The starting design was a 94-residue minibinder that rested two helices against its target, a PIN domain-containing protein from Candidatus Roizmanbacteria. All structures and binding outcomes described here were computed, not measured.

Target sequence: MKSYFIDTNYFLRLLLKDEERQFNEVYLTFQQAVNQEIKIFTSTIVFFEIYWVLSSFYKKDKLKIIEYLKKILKMDFLEIENRFILRETINIFEKHNLDLEDCFNISYANNLNADKFSTFDKKINSLLSNI

Starting binder sequence: QTAKERREKLRKRLQKLLQLAQRLLNKAMKNGKDEELLDIILDIIFILFVFLSANANANAKDDDDDDDDDEDDFLFLEEVLDAIEEFLDKVEKQ

Backbone model:
Amino acid sequence: MKSYFIDTNYFLRLLLKDEERQFNEVYLTFQQAVNQEIKIFTSTIVFFEIYWVLSSFYKKDKLKIIEYLKKILKMDFLEIENRFILRETINIFEKHNLDLEDCFNISYANNLNADKFSTFDKKINSLLSNI
Amino acid sequence: QTAKERREKLRKRLQKLLQLAQRLLNKAMKNGKDEELLDIILDIIFILFVFLSANANANAKDDDDDDDDDEDDFLFLEEVLDAIEEFLDKVEKQ
Repeated sequence: MKSYFIDTNYFLRLLLKDEERQFNEVYLTFQQAVNQEIKIFTSTIVFFEIYWVLSSFYKKDKLKIIEYLKKILKMDFLEIENRFILRETINIFEKHNLDLEDCFNISYANNLNADKFSTFDKKINSLLSNI
Repeated sequence: QTAKERREKLRKRLQKLLQLAQRLLNKAMKNGKDEELLDIILDIIFILFVFLSANANANAKDDDDDDDDDEDDFLFLEEVLDAIEEFLDKVEKQ
């Protein structure tokens, strides 16, 4: 079975529905994966880039971007690097006023059984002391 | 009806609904912007993708469990698909 990497712009065309030809191309690619004709996968870096582009370039608010990222995480036909950690990342991000990267690093460190999260960030230290 | 026959019938229904949803989304994209409608149709497409993927996984694996629980799952899913179809039909008539 052939394996295709899905980059940030492929996801953006699908989510934004802003260009019909490219939307339909992404739709067909995902349909092939759903039909088990190809395997599709993406990286943790793409996941973060989706957030950054939607926030900085497209000016979407935090709640809307979380909605989009959760939809991506539900696509069981798409292999996502660190999917479990990314789900935890979104849960932390939704509940706390922290950057998405901080939420990921907290989840990552916890899943690897870190004895201490070494940081100078007062918001992170406050959050972890309330556990 | 066997579980295999139900899965094939479901696959065909899911594909028909998916084609309808795609067609309606493309039409809505061309006709200007009701962003809320576009988002709802896209959500339906995602749901249909997930259902189709789950059905293909069950059909592709050598599923030695042909249990009664499968029938309850099909009935629930059929109700969800009825609601999706009703919505898409309403959108098409507009």

On the binder's first helix, Leu18 and Gln22 lay against the target's Tyr27, while Leu25 and Met29 covered its Lys17 and Phe23. The second helix laid Leu42, Ile45, Phe46, Phe49 and Leu52 along a largely hydrophobic target surface that included Leu15, Tyr27, Phe30, Val34, Met75 and Phe77. Salt bridges and hydrogen bonds supplemented this packing. Each mutant was built on, and compared with, the best design so far, called the template.

## Mutant 1: positions 29 and 49

Leucine in place of both Met29 and Phe49 appeared to impair predicted binding severely. Leu29 hardly reached the target, and Leu49 kept the target's Val34 and Phe77 but lost Tyr27, Phe30 and Gln31. Both sites stayed hydrophobic, so shorter reach was the likelier problem.

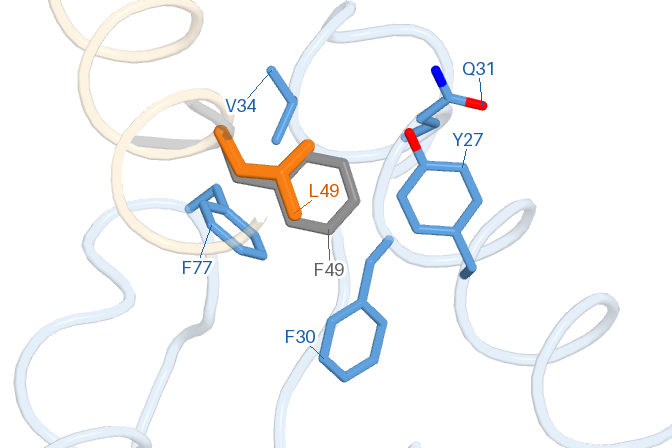
Leucine (orange) in place of the binder's Phe49 (gray), with target Tyr27, Phe30, Gln31, Val34 and Phe77 in blue. Dashes in these pictures mark polar contacts in a single prediction; some don't hold up in repeat predictions, and the text doesn't count them.

## Mutant 2: positions 22 and 25

The computed outcome for isoleucine in place of Gln22 and tryptophan in place of Leu25 was a large loss. Both kept their partners, but the binder's Met29 and Lys30 stopped packing against target Glu20. The bulky indole may have displaced the first helix, although neither replacement was tested alone.

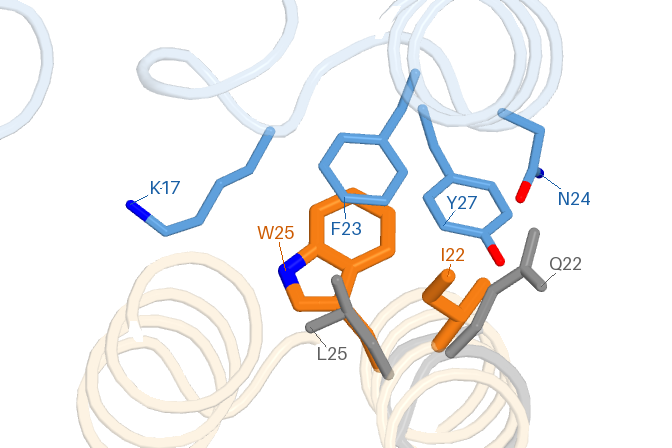
Tryptophan in place of Leu25 and isoleucine in place of Gln22, with target Lys17, Phe23 and Tyr27.

## Mutant 3: positions 26 and 45

With histidine in place of Asn26 and tryptophan in place of Ile45, the mutant was predicted to perform worse than the template. Trp45 extended beyond the target's Tyr27 to Leu14, Phe23 and Phe30, while His26 hydrogen-bonded to target Glu20 instead of Asn24. Elsewhere, binder Leu42 lost target Leu15. Broader packing at one site did not ensure a better fit overall.

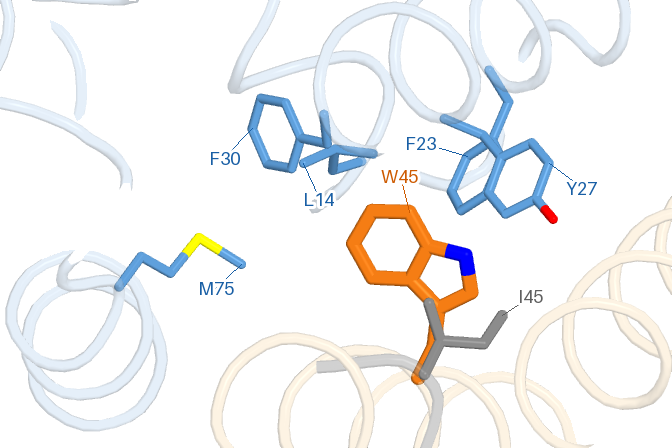
Tryptophan in place of Ile45, with target Leu14, Phe23, Tyr27 and Phe30.

## Mutant 4: position 15

Applied to the template, arginine in place of Gln15 was about neutral for modelled binding and was not kept. Either side chain merely grazed the target's Asn35, suggesting a peripheral position.

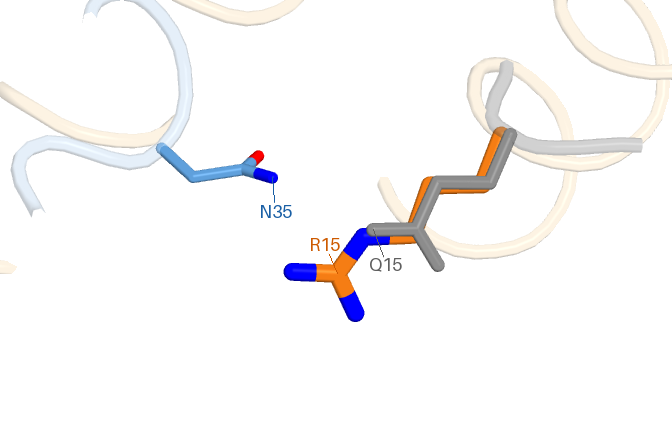
Arginine in place of Gln15, with target Asn35.

## Mutant 5: positions 22 and 29

Leucine in place of Gln22, with tryptophan in place of Met29, reduced predicted affinity. Leu22 stayed on the target's Tyr27, and Trp29 added its Asp18 and Glu19, but binder Asn26 lost its hydrogen bond to target Asn24. Covering acidic residues, which favor water, with a large ring perhaps offered little in return.

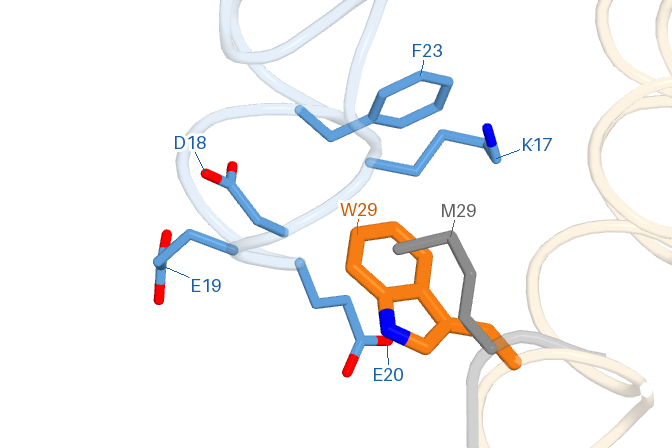
Tryptophan in place of Met29, with target Lys17, Asp18, Glu19, Glu20 and Phe23.

## Mutant 6: positions 42 and 60

Once valine stood in place of Leu42 and aspartate in place of Ala60, the modelled interaction weakened. Position 60 remained at the fringe, whereas the shorter Val42 no longer reached the target's Leu15, making it the more plausible cause.

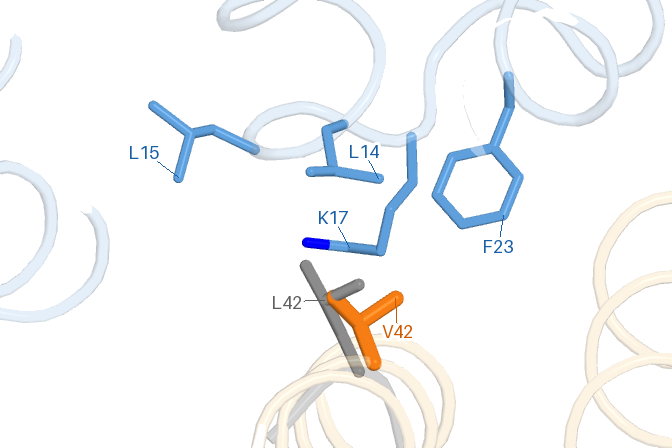
Valine in place of Leu42, with target Leu15, Lys17 and Phe23.

## Mutant 7: position 49

Leucine in place of Phe49, this time alone, appeared to impair predicted binding. It again gave up the target's Tyr27, Phe30 and Gln31. The loss was smaller than in mutant 1, implying that replacing Met29 had added to the damage there.

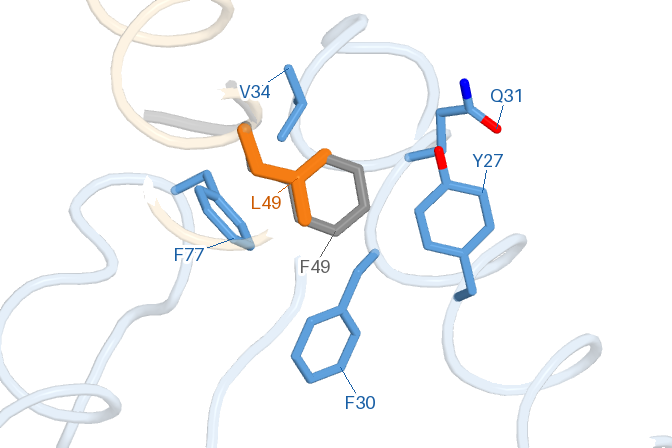
Leucine in place of Phe49, with target Tyr27, Phe30, Val34 and Phe77.

## Mutant 8: positions 49 and 56

For methionine in place of Phe49 and isoleucine in place of Ala56, the predicted outcome was a gain. Unlike leucine, the long, flexible methionine retained the target's Tyr27 and Phe30 along with Val34 and Phe77. Ile56 offered a larger surface to target Gln36. Either replacement could have been responsible, and both entered the template.

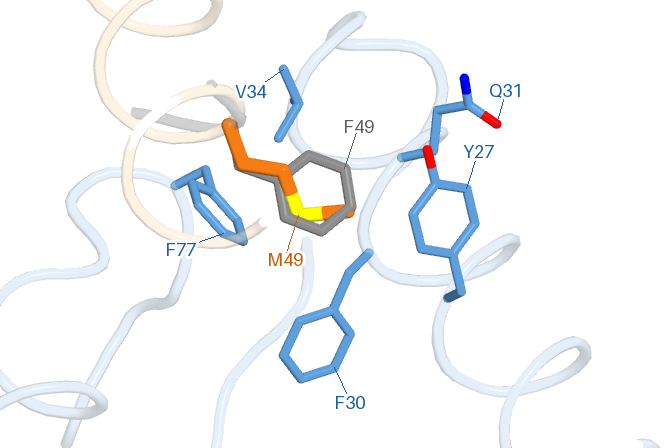
Methionine in place of Phe49, with target Tyr27, Phe30, Val34 and Phe77.

## Mutant 9: position 52

The mutant with phenylalanine in place of Leu52 was predicted to perform far worse than the new template. The ring still met only the target's Val34, while binder Leu18 lost target Tyr27 and binder Phe46 lost target Leu15. Such scattered losses suggested that the extra bulk had shifted the whole binder.

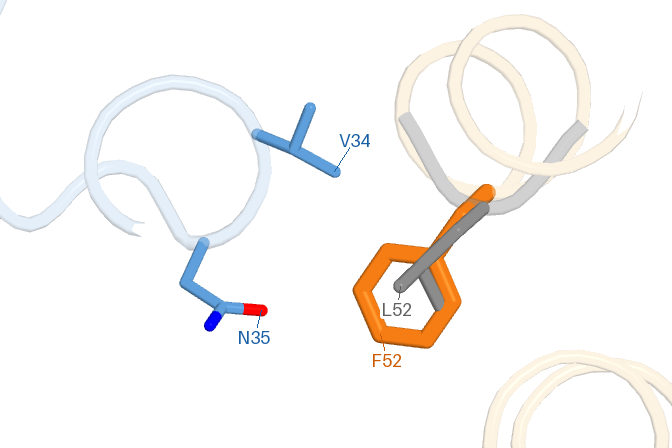
Phenylalanine in place of Leu52, with target Val34 and Asn35.

## Mutant 10: position 42

Applied to the template, proline in place of Leu42 strongly disfavored computed binding. Like valine, it fell short of the target's Leu15, and salt bridges to target Glu20 and Lys60 also disappeared. Lacking a backbone amide hydrogen, proline may additionally have distorted the second helix.

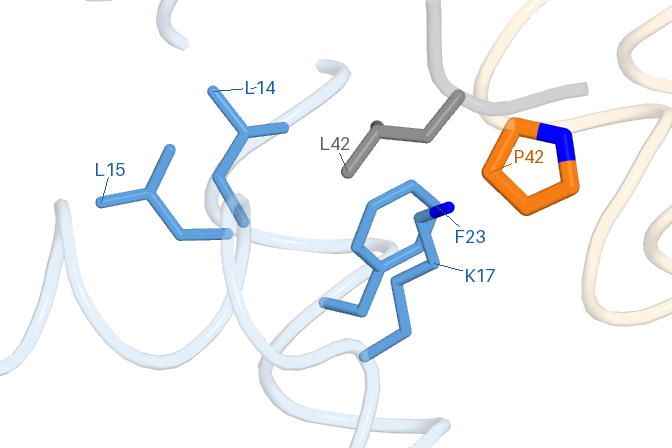
Proline in place of Leu42, with target Leu15, Lys17 and Phe23.

## Mutant 11: positions 22 and 54

Glutamate in place of Gln22, with glutamine in place of Ala54, lowered expected affinity. Glu22 remained against the target's Tyr27, and Gln54 gained a hydrogen bond to its Asp76. However, the first helix lost polar links to target Asn24 and Glu20, which may have outweighed that addition.

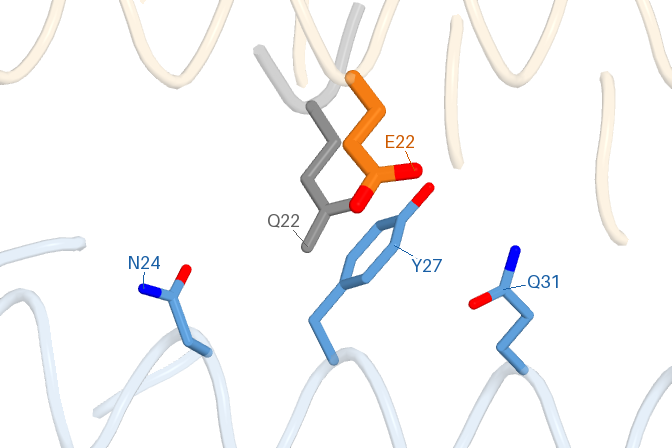
Glutamate in place of Gln22, with target Asn24, Tyr27 and Gln31.

## Mutant 12: positions 25 and 54

Once phenylalanine was introduced in place of Leu25 and leucine in place of Ala54, the predicted interaction weakened. Phe25 found no new partner, and binder Met29 lost target Phe23, hinting at crowding, as with tryptophan earlier. Leu54 set a nonpolar group against the target's charged Asp76, another possible cost.

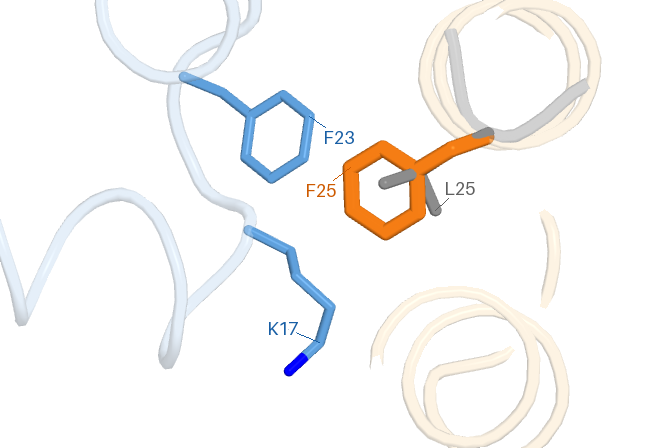
Phenylalanine in place of Leu25, with target Lys17 and Phe23.

## Mutant 13: position 30

Aspartate in place of Lys30 appeared to have essentially no effect on predicted binding, and the template stood. A salt bridge with the target's Glu20 gave way to neighboring negative charges, so the contacts did not explain this tolerance. Water may have screened the pair.

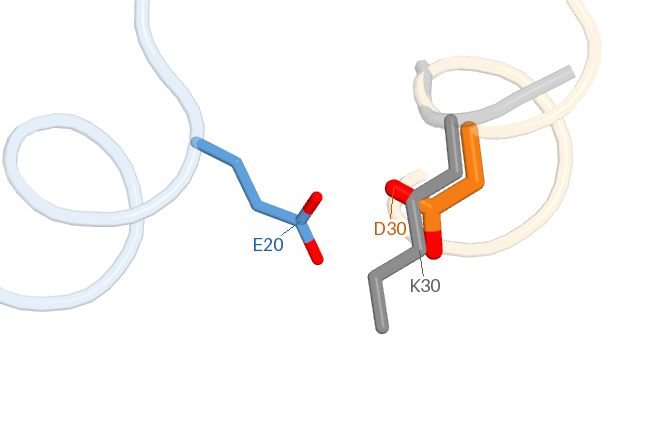
Aspartate in place of Lys30, with target Glu20.

## Mutant 14: position 52

Relative to the template, the computed outcome for tryptophan in place of Leu52 was a large loss. Trp52 kept the target's Val34 and hydrogen-bonded to its Asn35. Yet, as with phenylalanine, binder Leu18 and Asn26 lost their holds on target Tyr27 and Asn24, again suggesting too little room for a ring.

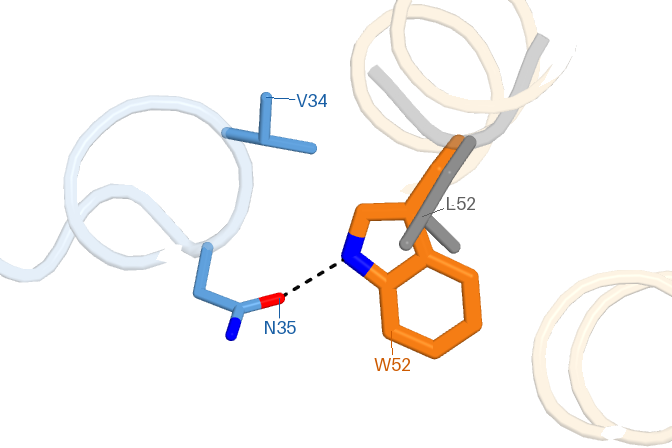
Tryptophan in place of Leu52, with target Val34 and Asn35.

## Mutant 15: positions 49 and 53

With asparagine in place of Met49 and histidine in place of Ser53, the mutant performed far worse than the template in the prediction. The binder could not be placed reliably, so its new contacts were unknown. A short amide probably suited methionine's hydrophobic site poorly, and histidine may not have fitted where serine had hydrogen-bonded to target Asp76.

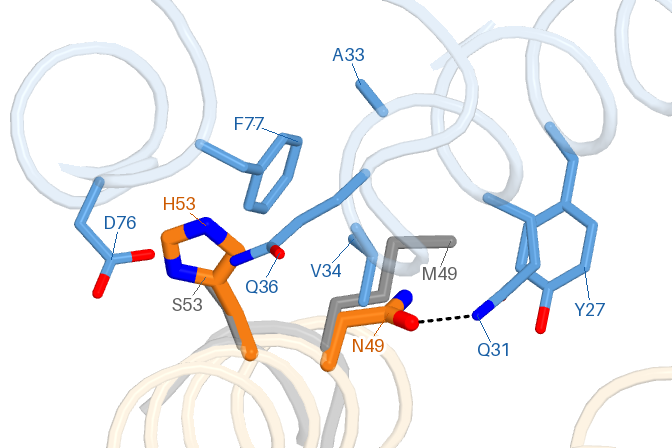
Asparagine in place of Met49 and histidine in place of Ser53, with target Tyr27, Val34, Asp76 and Phe77.

## Mutant 16: position 22

Applied to the template, histidine in place of Gln22 favored predicted binding. It preserved the packing against the target's Tyr27 and added a hydrogen bond to its Asn24. The flat, polar ring seemed to serve both partners, whereas isoleucine, leucine and glutamate had only packed. His22 joined the template.

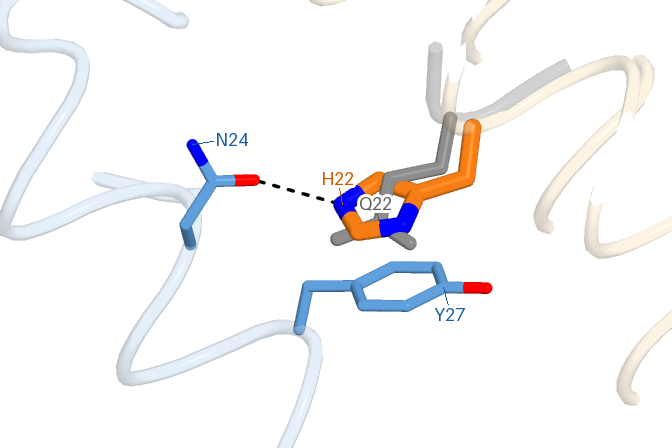
Histidine in place of Gln22, with target Asn24 and Tyr27.

## Mutant 17: positions 49 and 52

Alanine in place of Met49, with glutamine in place of Leu52, sharply reduced modelled affinity. Ala49 reached only the target's Phe77, abandoning Tyr27, Phe30 and Val34, while Gln52 brought a polar side chain against that valine. Both plausibly eroded the hydrophobic interface.

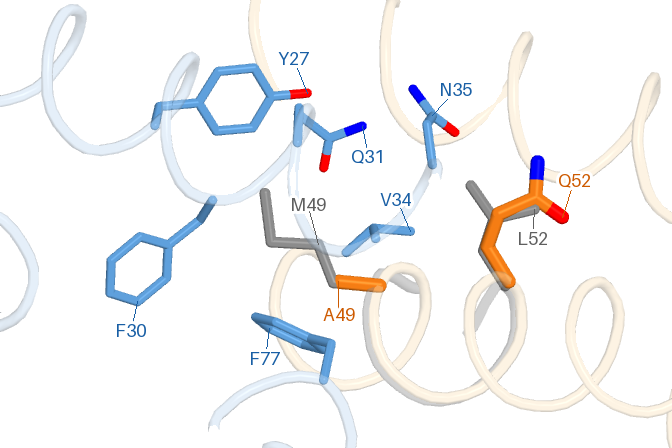
Alanine in place of Met49 and glutamine in place of Leu52, with target Tyr27, Phe30, Val34 and Phe77.

## Mutant 18: position 46

Once leucine stood in place of Phe46, the predicted interaction persisted at about the same strength. Leu46 kept the target's Lys71 and Met75 but lost Leu14 and Leu15. Binder Leu42 picked up target Leu14, perhaps compensating. The replacement was not carried forward.

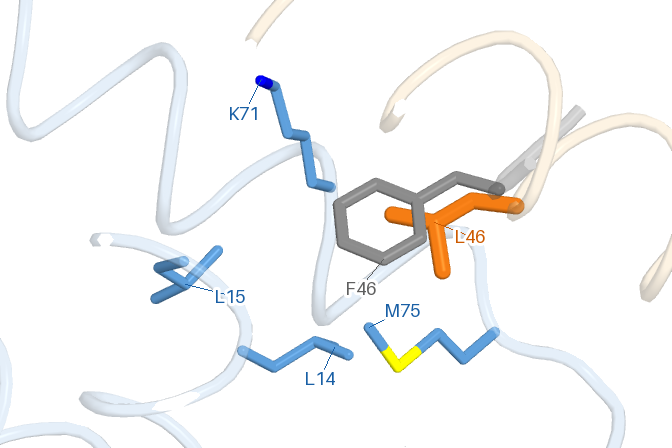
Leucine in place of Phe46, with target Leu14, Leu15, Lys71 and Met75.

## The final design and its lessons

The best design was mutant 16, carrying His22, Met49 and Ile56. It was predicted to bind far better than the start, with a confidently modelled interface.

Final binder sequence: QTAKERREKLRKRLQKLLQLAHRLLNKAMKNGKDEELLDIILDIIFILMVFLSANINANAKDDDDDDDDDEDDFLFLEEVLDAIEEFLDKVEKQ

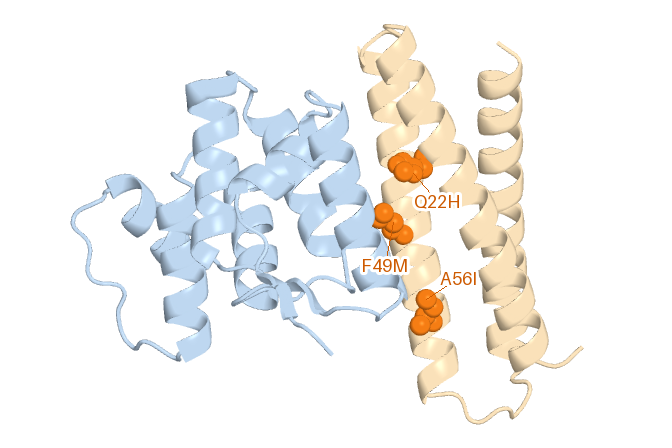
The final complex, with the target pale blue, the binder pale orange, and its replacements His22, Met49 and Ile56 as orange spheres.

The predictions favored a binder whose hydrophobic side chains matched the space available. Position 49 needed enough reach to span the target's Tyr27, Phe30, Val34 and Phe77, and did best as methionine paired with isoleucine at 56. Leucine was preferred at 42, where it reached target Leu15, and at 52, against target Val34. At 22, histidine combined packing with a hydrogen bond. Positions 15, 30 and 46 each tolerated the one replacement tried.

The predictions argued against aromatic rings at 52, proline at 42, and short or polar side chains at 49. Large rings at 25, 29 and 45 were also suspect, though tested only alongside other replacements. Overall, the modelled target favored new contacts that left the existing fit of both helices largely intact.